Client: The target is an AMP-binding enzyme C-terminal domain-containing protein from an Actinomycetes bacterium. Its site mixes aromatic rings, charged side chains and a glycine loop that offers only backbone. How does an 83-residue minibinder suit all three?

Target: MDRESDMILSGGVNIYPREIEDALLLHPEIVEVAVVGRPSREWGEEVVAYVVTNSSRPVEQLVAEAIGDVAPYKRPRQTFLVESLPRNSTGKLLKRELRDQAAATGTTPEVSA

Starting binder: SRALRAADKETDDQVSAVLDRSEKIFKGIRAEARQLRRETGDRKLAAAYLEAELSIAIAGMLREIEGINESHRREREAILRNQ

The two are predicted to dock like this:
Amino acid sequence: MDRESDMILSGGVNIYPREIEDALLLHPEIVEVAVVGRPSREWGEEVVAYVVTNSSRPVEQLVAEAIGDVAPYKRPRQTFLVESLPRNSTGKLLKRELRDQAAATGTTPEVSA
Amino acid sequence: SRALRAADKETDDQVSAVLDRSEKIFKGIRAEARQLRRETGDRKLAAAYLEAELSIAIAGMLREIEGINESHRREREAILRNQ
């Protein structure tokens, strides 16, 4: 009984990646985007974005320009600039791989080691 | 409809306010835990403080959000009933 969609539950609130992805894709310098959730101690899940651009500008600035109508709590907590998004042989985006990558980035409330 | 859009926007604003306050609270708790570790040198004590205080703060945030979502659901139902 997995979530059928790729919905993100953050701070008790349902967030739908498509809303965010659609907003970001309106920006002419954003070529591809995938929005996923990653585990968060405080939030349950938090929103992150993987973005492919055709620009040398900081990806956070491009996201800030594109995200204006999306409520602040839905906006990516972190954006990753990537060269490409993972796809299978038919071109389908492999969000499971991105969720796994994102989970690895969000984990460490660390003791110093 | 305009009524539904207005209700949704008000809810987004209310949620944003709770989450913004909660983020400040979480940052404060983490700063207190760091201070406790510096003052005592005791990592286990600081970690226990952090876990206990974050758990309380998270529960409070979730109760506030649940209340907002419940009020929002009732308001949307009333609007739809009147159409």

Consultant: Every structure and binding effect here is a computer prediction, with nothing measured. We compare each design with the parent, the best one so far. Residues are the binder's unless we call them the target's.

Client: On the first helix, L19 rests against target W43 and Y73, and F26 against target E42 and W43. On the second, L54 grazes target R41 and E42. Would L19->A + F26->L + L54->N hold the target more firmly?

Consultant: No, the predicted hold is far weaker, and the parent stays. No reliable bound arrangement emerges. Shrinking side chains beside the target's rings may cost packing, but the edits cannot be separated.

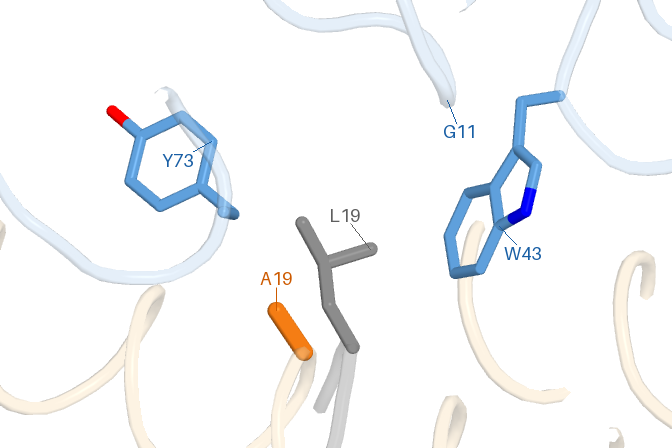
L19->A near target G11, W43 and Y73, with the old side chain gray, the new one orange and target residues blue. Each close-up shows one of several predicted models, with close polar atoms joined by dashes; the description keeps to bonds found in a majority of the models.

Client: S16 brushes target P72 and Y73, and S22 target W43. E23 lies against target W43 and forms a salt bridge with target R77. Does S16->E + S22->W + E23->W make a better or worse binder?

Consultant: A far worse one, as modelled, with no dependable placement. The salt bridge cannot survive, and adjacent tryptophans may crowd the site.

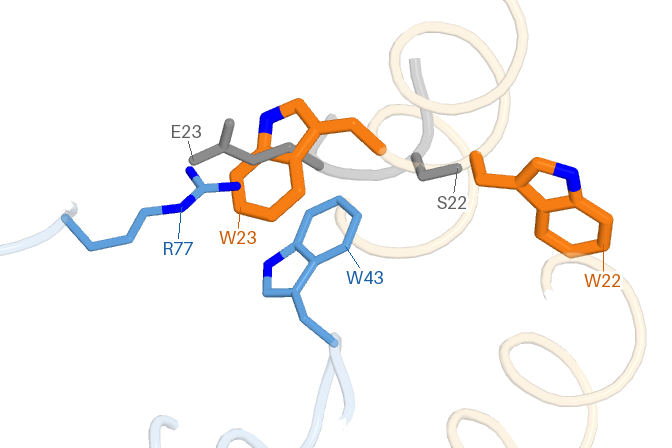
E23->W and S22->W near target W43 and R77.

Client: Does L19->W, at the leucine touching target W43 and Y73, improve affinity?

Consultant: Yes, predicted affinity improves greatly, and this becomes the parent. W19 meets the same rings, probably covering them more fully with its broad aromatic face. D12 also gains a salt bridge to target K74, and S16 settles against target P72.

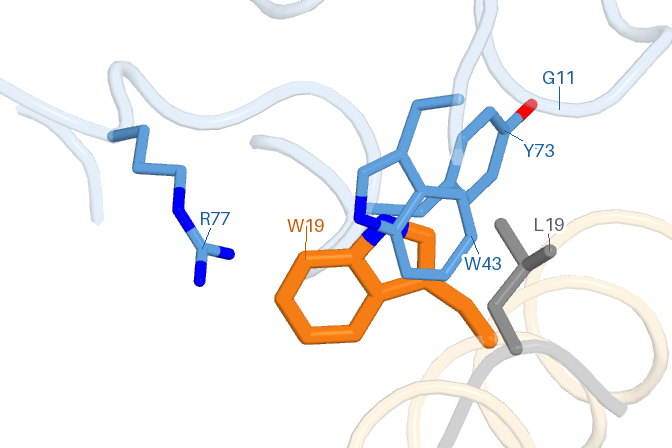
L19->W near target G11, W43, Y73 and R77.

Client: F26 contacts target E42 and W43, R37 skims target V111 and A113, and L62 sits against target G11. How does F26->A + R37->L + L62->R bind compared with the parent?

Consultant: It is predicted to bind far more weakly. No trustworthy complex forms, so contacts cannot identify the cause.

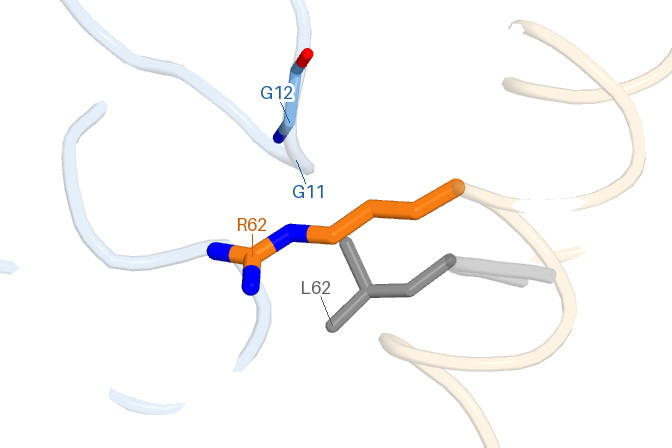
L62->R near target G11 and G12.

Client: W19 lies against target W43 and Y73, while R37 and A47 just reach target V111. Would W19->Y + R37->L + A47->E grip more firmly?

Consultant: Yes, the computed grip is firmer, and all three edits carry forward. Y19 keeps both ring contacts and hydrogen-bonds to target S10 and G11. L37 and E47 pack against target V111, whose backbone now bonds with the binder's R43. Either region could supply the gain.

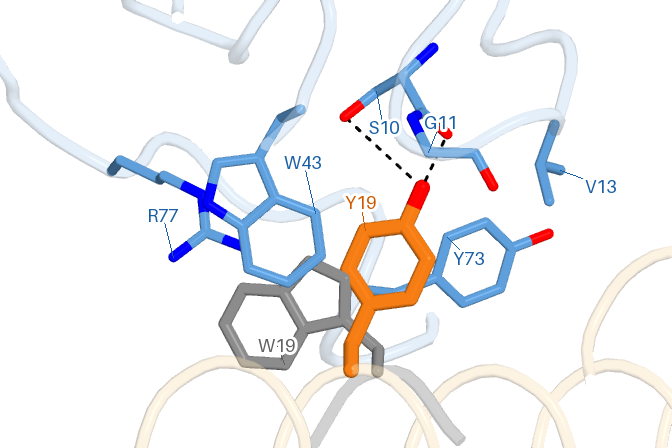
W19->Y near target S10, G11, V13, W43 and Y73.

Client: F26 and L54 both touch target E42, and L50 touches target E110 and V111. Is F26->E + L50->H + L54->D a better or worse binder?

Consultant: Far worse in the prediction, which finds no convincing fit. Placing acids beside target E42 plausibly causes repulsion, though H50 may contribute.

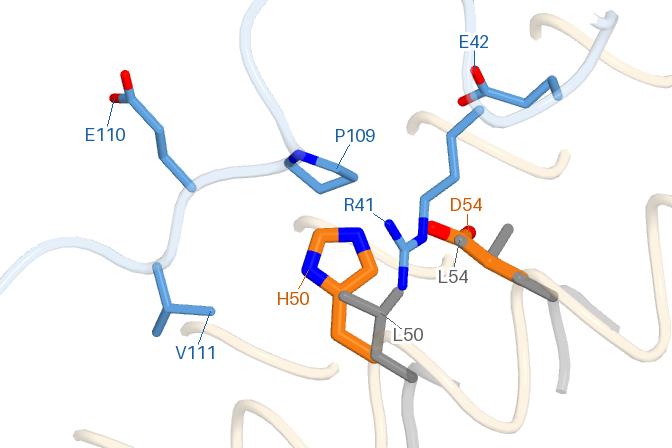
L50->H and L54->D near target R41, E42, E110 and V111.

Client: S16 rests on target P72. Does S16->D raise affinity?

Consultant: No, predicted affinity drops. D16 gains a hydrogen bond to the backbone of target Y73, but Y19 loses one to target S10, and A46 leaves target V111. The new bond may not repay those losses and the cost of partly burying a charge.

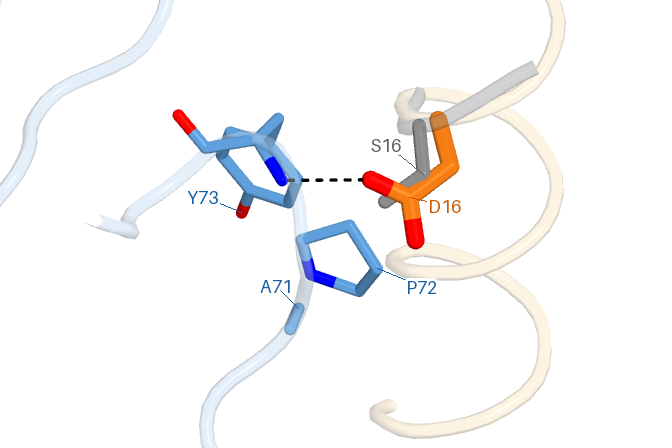
S16->D near target A71, P72 and Y73.

Client: T11 has no lasting contact, L50 meets target E110 and V111, and M61 meets target W43. Describe how T11->F + L50->E + M61->R binds relative to the parent.

Consultant: It is modelled to bind more tightly and becomes the parent. F11 reaches target V13, while R61 lies along target G11 and W43 and hydrogen-bonds to the backbone of target E42. These gains seem to outweigh looser contact at E50 and some lost polar interactions elsewhere.

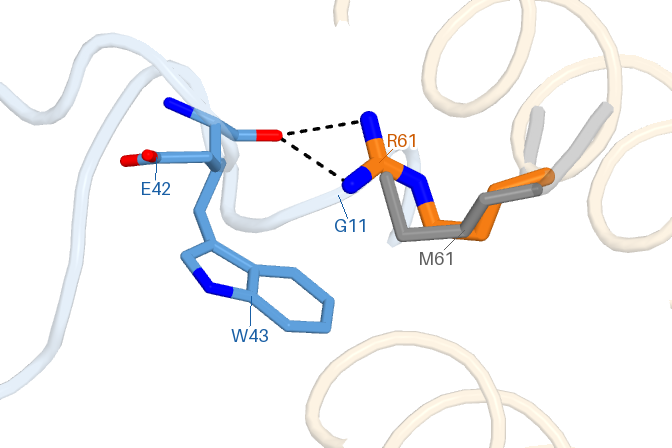
M61->R near target G11, E42 and W43.

Client: S1 makes no regular contact, and S22 touches target W43. Y19 meets the target's rings and bonds to its backbone at S10 and G11. Would S1->N + Y19->F + S22->N hold more firmly?

Consultant: No, the expected hold is about the same, so the parent stays. F19 packs against target S10, G11, V13, W43 and Y73, perhaps offsetting the lost hydrogen bonds. N22 only grazes target W43.

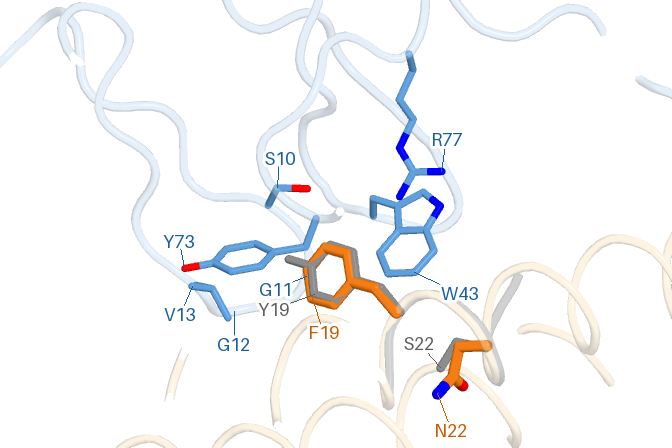
Y19->F and S22->N near target S10, G11, V13, W43 and Y73.

Client: E23 bonds with target W43 and R77, F26 touches target E42 and W43, and R30 pairs with target E42. Is the binder better or worse with E23->I + F26->Y + R30->L?

Consultant: Neither; it is predicted to be comparable, and the edits are dropped. Both salt bridges go, but I23 packs against target W43 and Y26 keeps the old ring's contacts. Those bridges appear replaceable.

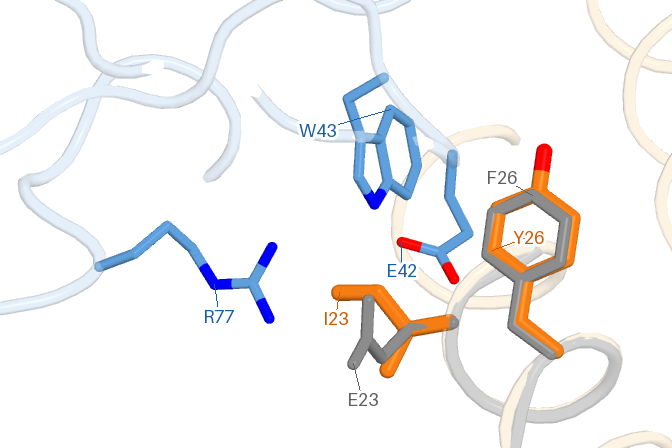
F26->Y and E23->I near target E42, W43 and R77.

Client: Y19 still bonds to the backbone of target S10 and G11, L62 brushes target G11 and G12, and R63 has no stable partner. Does Y19->F + L62->M + R63->E improve affinity?

Consultant: Yes, computed affinity improves, giving a new parent. F19 nestles against the target's loop and both rings, M62 packs against target G11 and G12, and E63 stays unengaged. Since F19 brought no net gain in its earlier combination, flexible methionine fitting the glycines may matter, but it is not isolated.

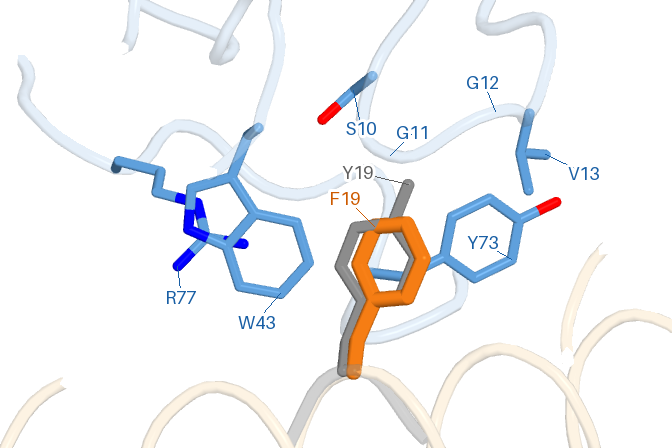
Y19->F near target S10, G11, G12, V13, W43 and Y73.

Client: D12 touches target A71, hydrogen-bonds to target Y73 and pairs with target K74. How does D12->E compare with the parent?

Consultant: It is predicted to bind much as the parent does, and is not kept. E12 retains the packing and salt bridge, which may suffice, although it loses the hydrogen bond and approaches the like charge of target E19.

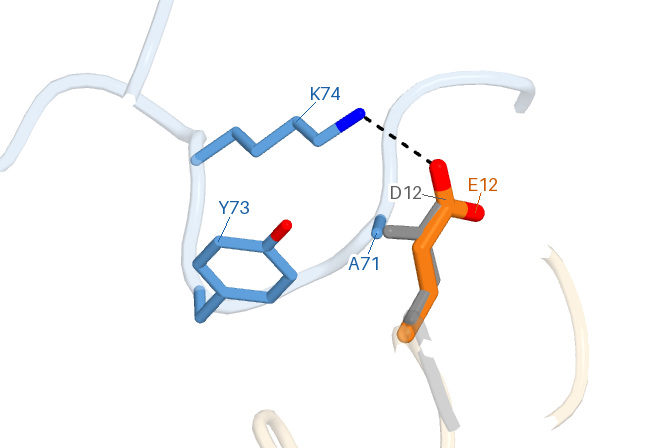
D12->E near target A71, Y73 and K74.

Client: D12 has those same partners, L54 touches target R41 and E42, and R61 spans target G11, E42 and W43. Would D12->Y + L54->K + R61->H hold on more firmly?

Consultant: No, less firmly, as modelled. K54 pairs with target E42 and H61 bonds to the backbone of target G11, but Y12 scarcely reaches target Y73 and K74. Losing the acid's interactions is a plausible cause.

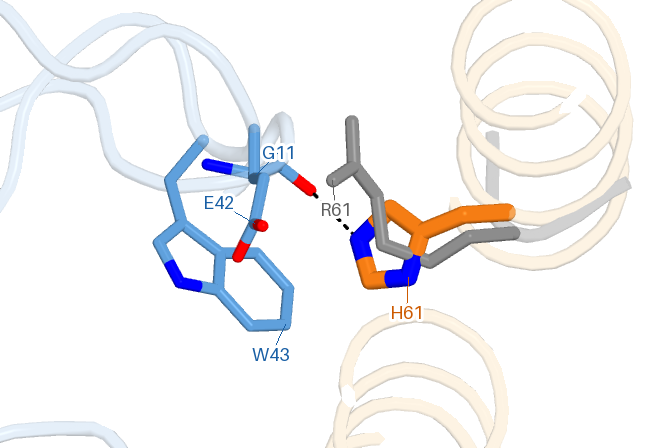
R61->H near target G11, E42 and W43.

Client: F11 covers target V13, F19 joins the target's loop and rings, and R43 bonds to the backbone of target V111. Does F11->L + F19->L + R43->E make a better or worse binder?

Consultant: A far worse one, by prediction. L11 and E43 make no persistent contact, and L19 keeps only target W43 and Y73. Leucine seems too small to reach the loop as well, though all three losses may count.

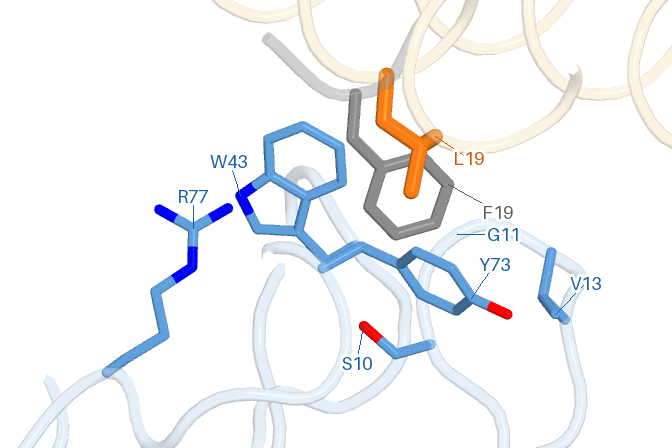
F19->L near target S10, G11, V13, W43 and Y73.

Client: S22 and R61 both touch target W43, and I58 touches target E42, whose backbone R61 binds. Does S22->Y + I58->K + R61->V increase affinity?

Consultant: No, predicted affinity is steady, and the parent stays. Y22 and V61 keep contact with target W43. K58 bonds to the backbone of target R41, possibly compensating for the arginine's lost bond.

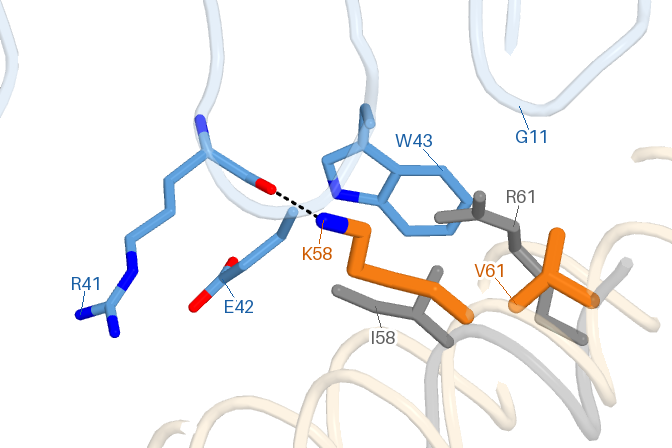
R61->V and I58->K near target G11, R41, E42 and W43.

Client: F26 leans on target E42 and W43. Describe how F26->S alone binds compared with the parent.

Consultant: Its modelled binding is about equal, so F26 remains. S26 trades packing for a hydrogen bond to target E42. The ring looks dispensable here, suggesting that earlier losses involving this position may owe much to the accompanying edits.

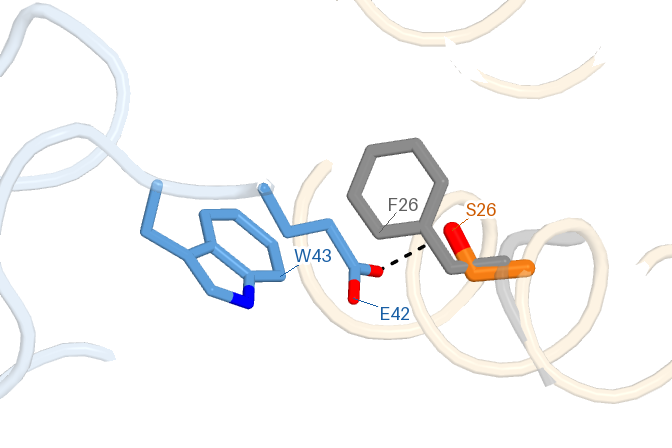
F26->S near target E42 and W43.

Client: F26 and I58 both contact target E42, and I65 lies on target G12 and V13. Would F26->V + I58->E + I65->W give a firmer hold?

Consultant: No, a far weaker one is predicted. V26 keeps only target E42, E58 disengages, and W65 stays on the loop while F11 and F19 lose contacts there. Target E42 may repel E58, and tryptophan may displace its neighbours.

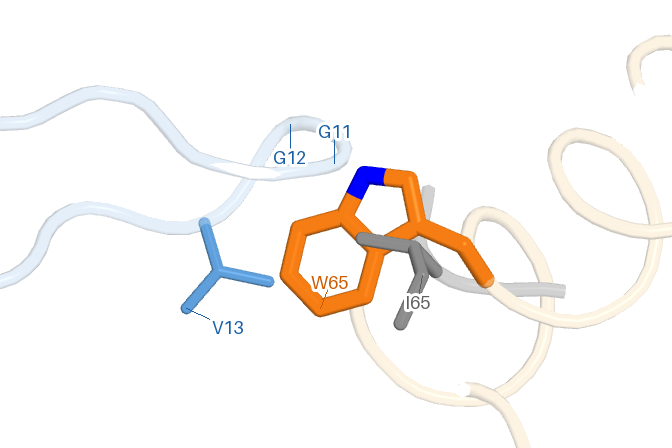
I65->W near target G11, G12 and V13.

Client: E47 touches target V111 and S112, E50 pairs with target R41, and R61 spans target G11, E42 and W43. Is E47->W + E50->L + R61->I better or worse?

Consultant: It is expected to bind worse. W47 merely skims target V111, L50 exchanges the salt bridge for packing against target P109 and V111, and I61 keeps only target W43. Lost polar bonds and a looser fit at F19 may explain it.

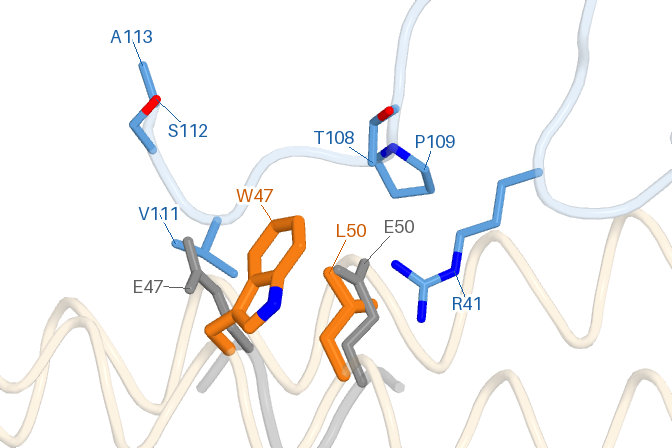
E47->W and E50->L near target R41, P109, V111 and S112.

Client: Which design is best overall?

Consultant: The one carrying T11->F + L19->F + R37->L + A47->E + L50->E + M61->R + L62->M + R63->E. It is predicted to bind far better than the start, with a confidently modelled interface.

Final binder: SRALRAADKEFDDQVSAVFDRSEKIFKGIRAEARQLLRETGDRKLAEAYEEAELSIAIAGRMEEIEGINESHRREREAILRNQ

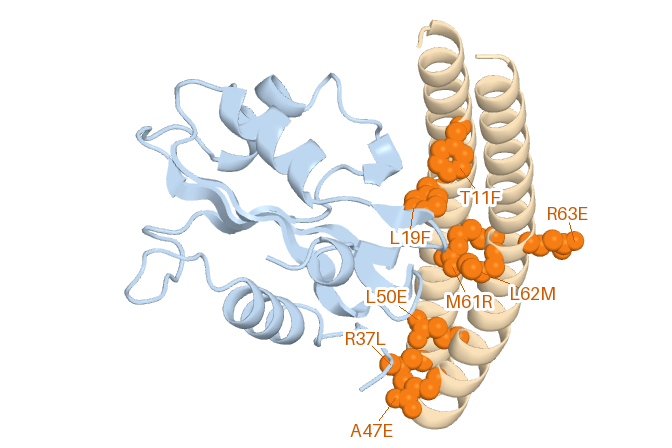
The final complex, with the target pale blue, the binder pale orange and side chains that differ from the start as orange spheres.

Client: What does this target want from a binder?

Consultant: The predictions most clearly favor an aromatic residue at binder position 19, against target W43 and Y73. They also favor nonpolar cover over target G11 to V13, from F11, M62 and I65, although that evidence comes from combined edits. Either acid at position 12 suits target K74, and serine beats aspartate at 16. R61 supplies packing and a backbone bond but appears replaceable, as do E23, F26 and R30. R43, E47 and E50 extend the interface to target V111 and R41.

The predictions argue against small side chains at 19 and, less certainly, against acids at 54 or 58 beside target E42 and bulky rings at 12 or 65.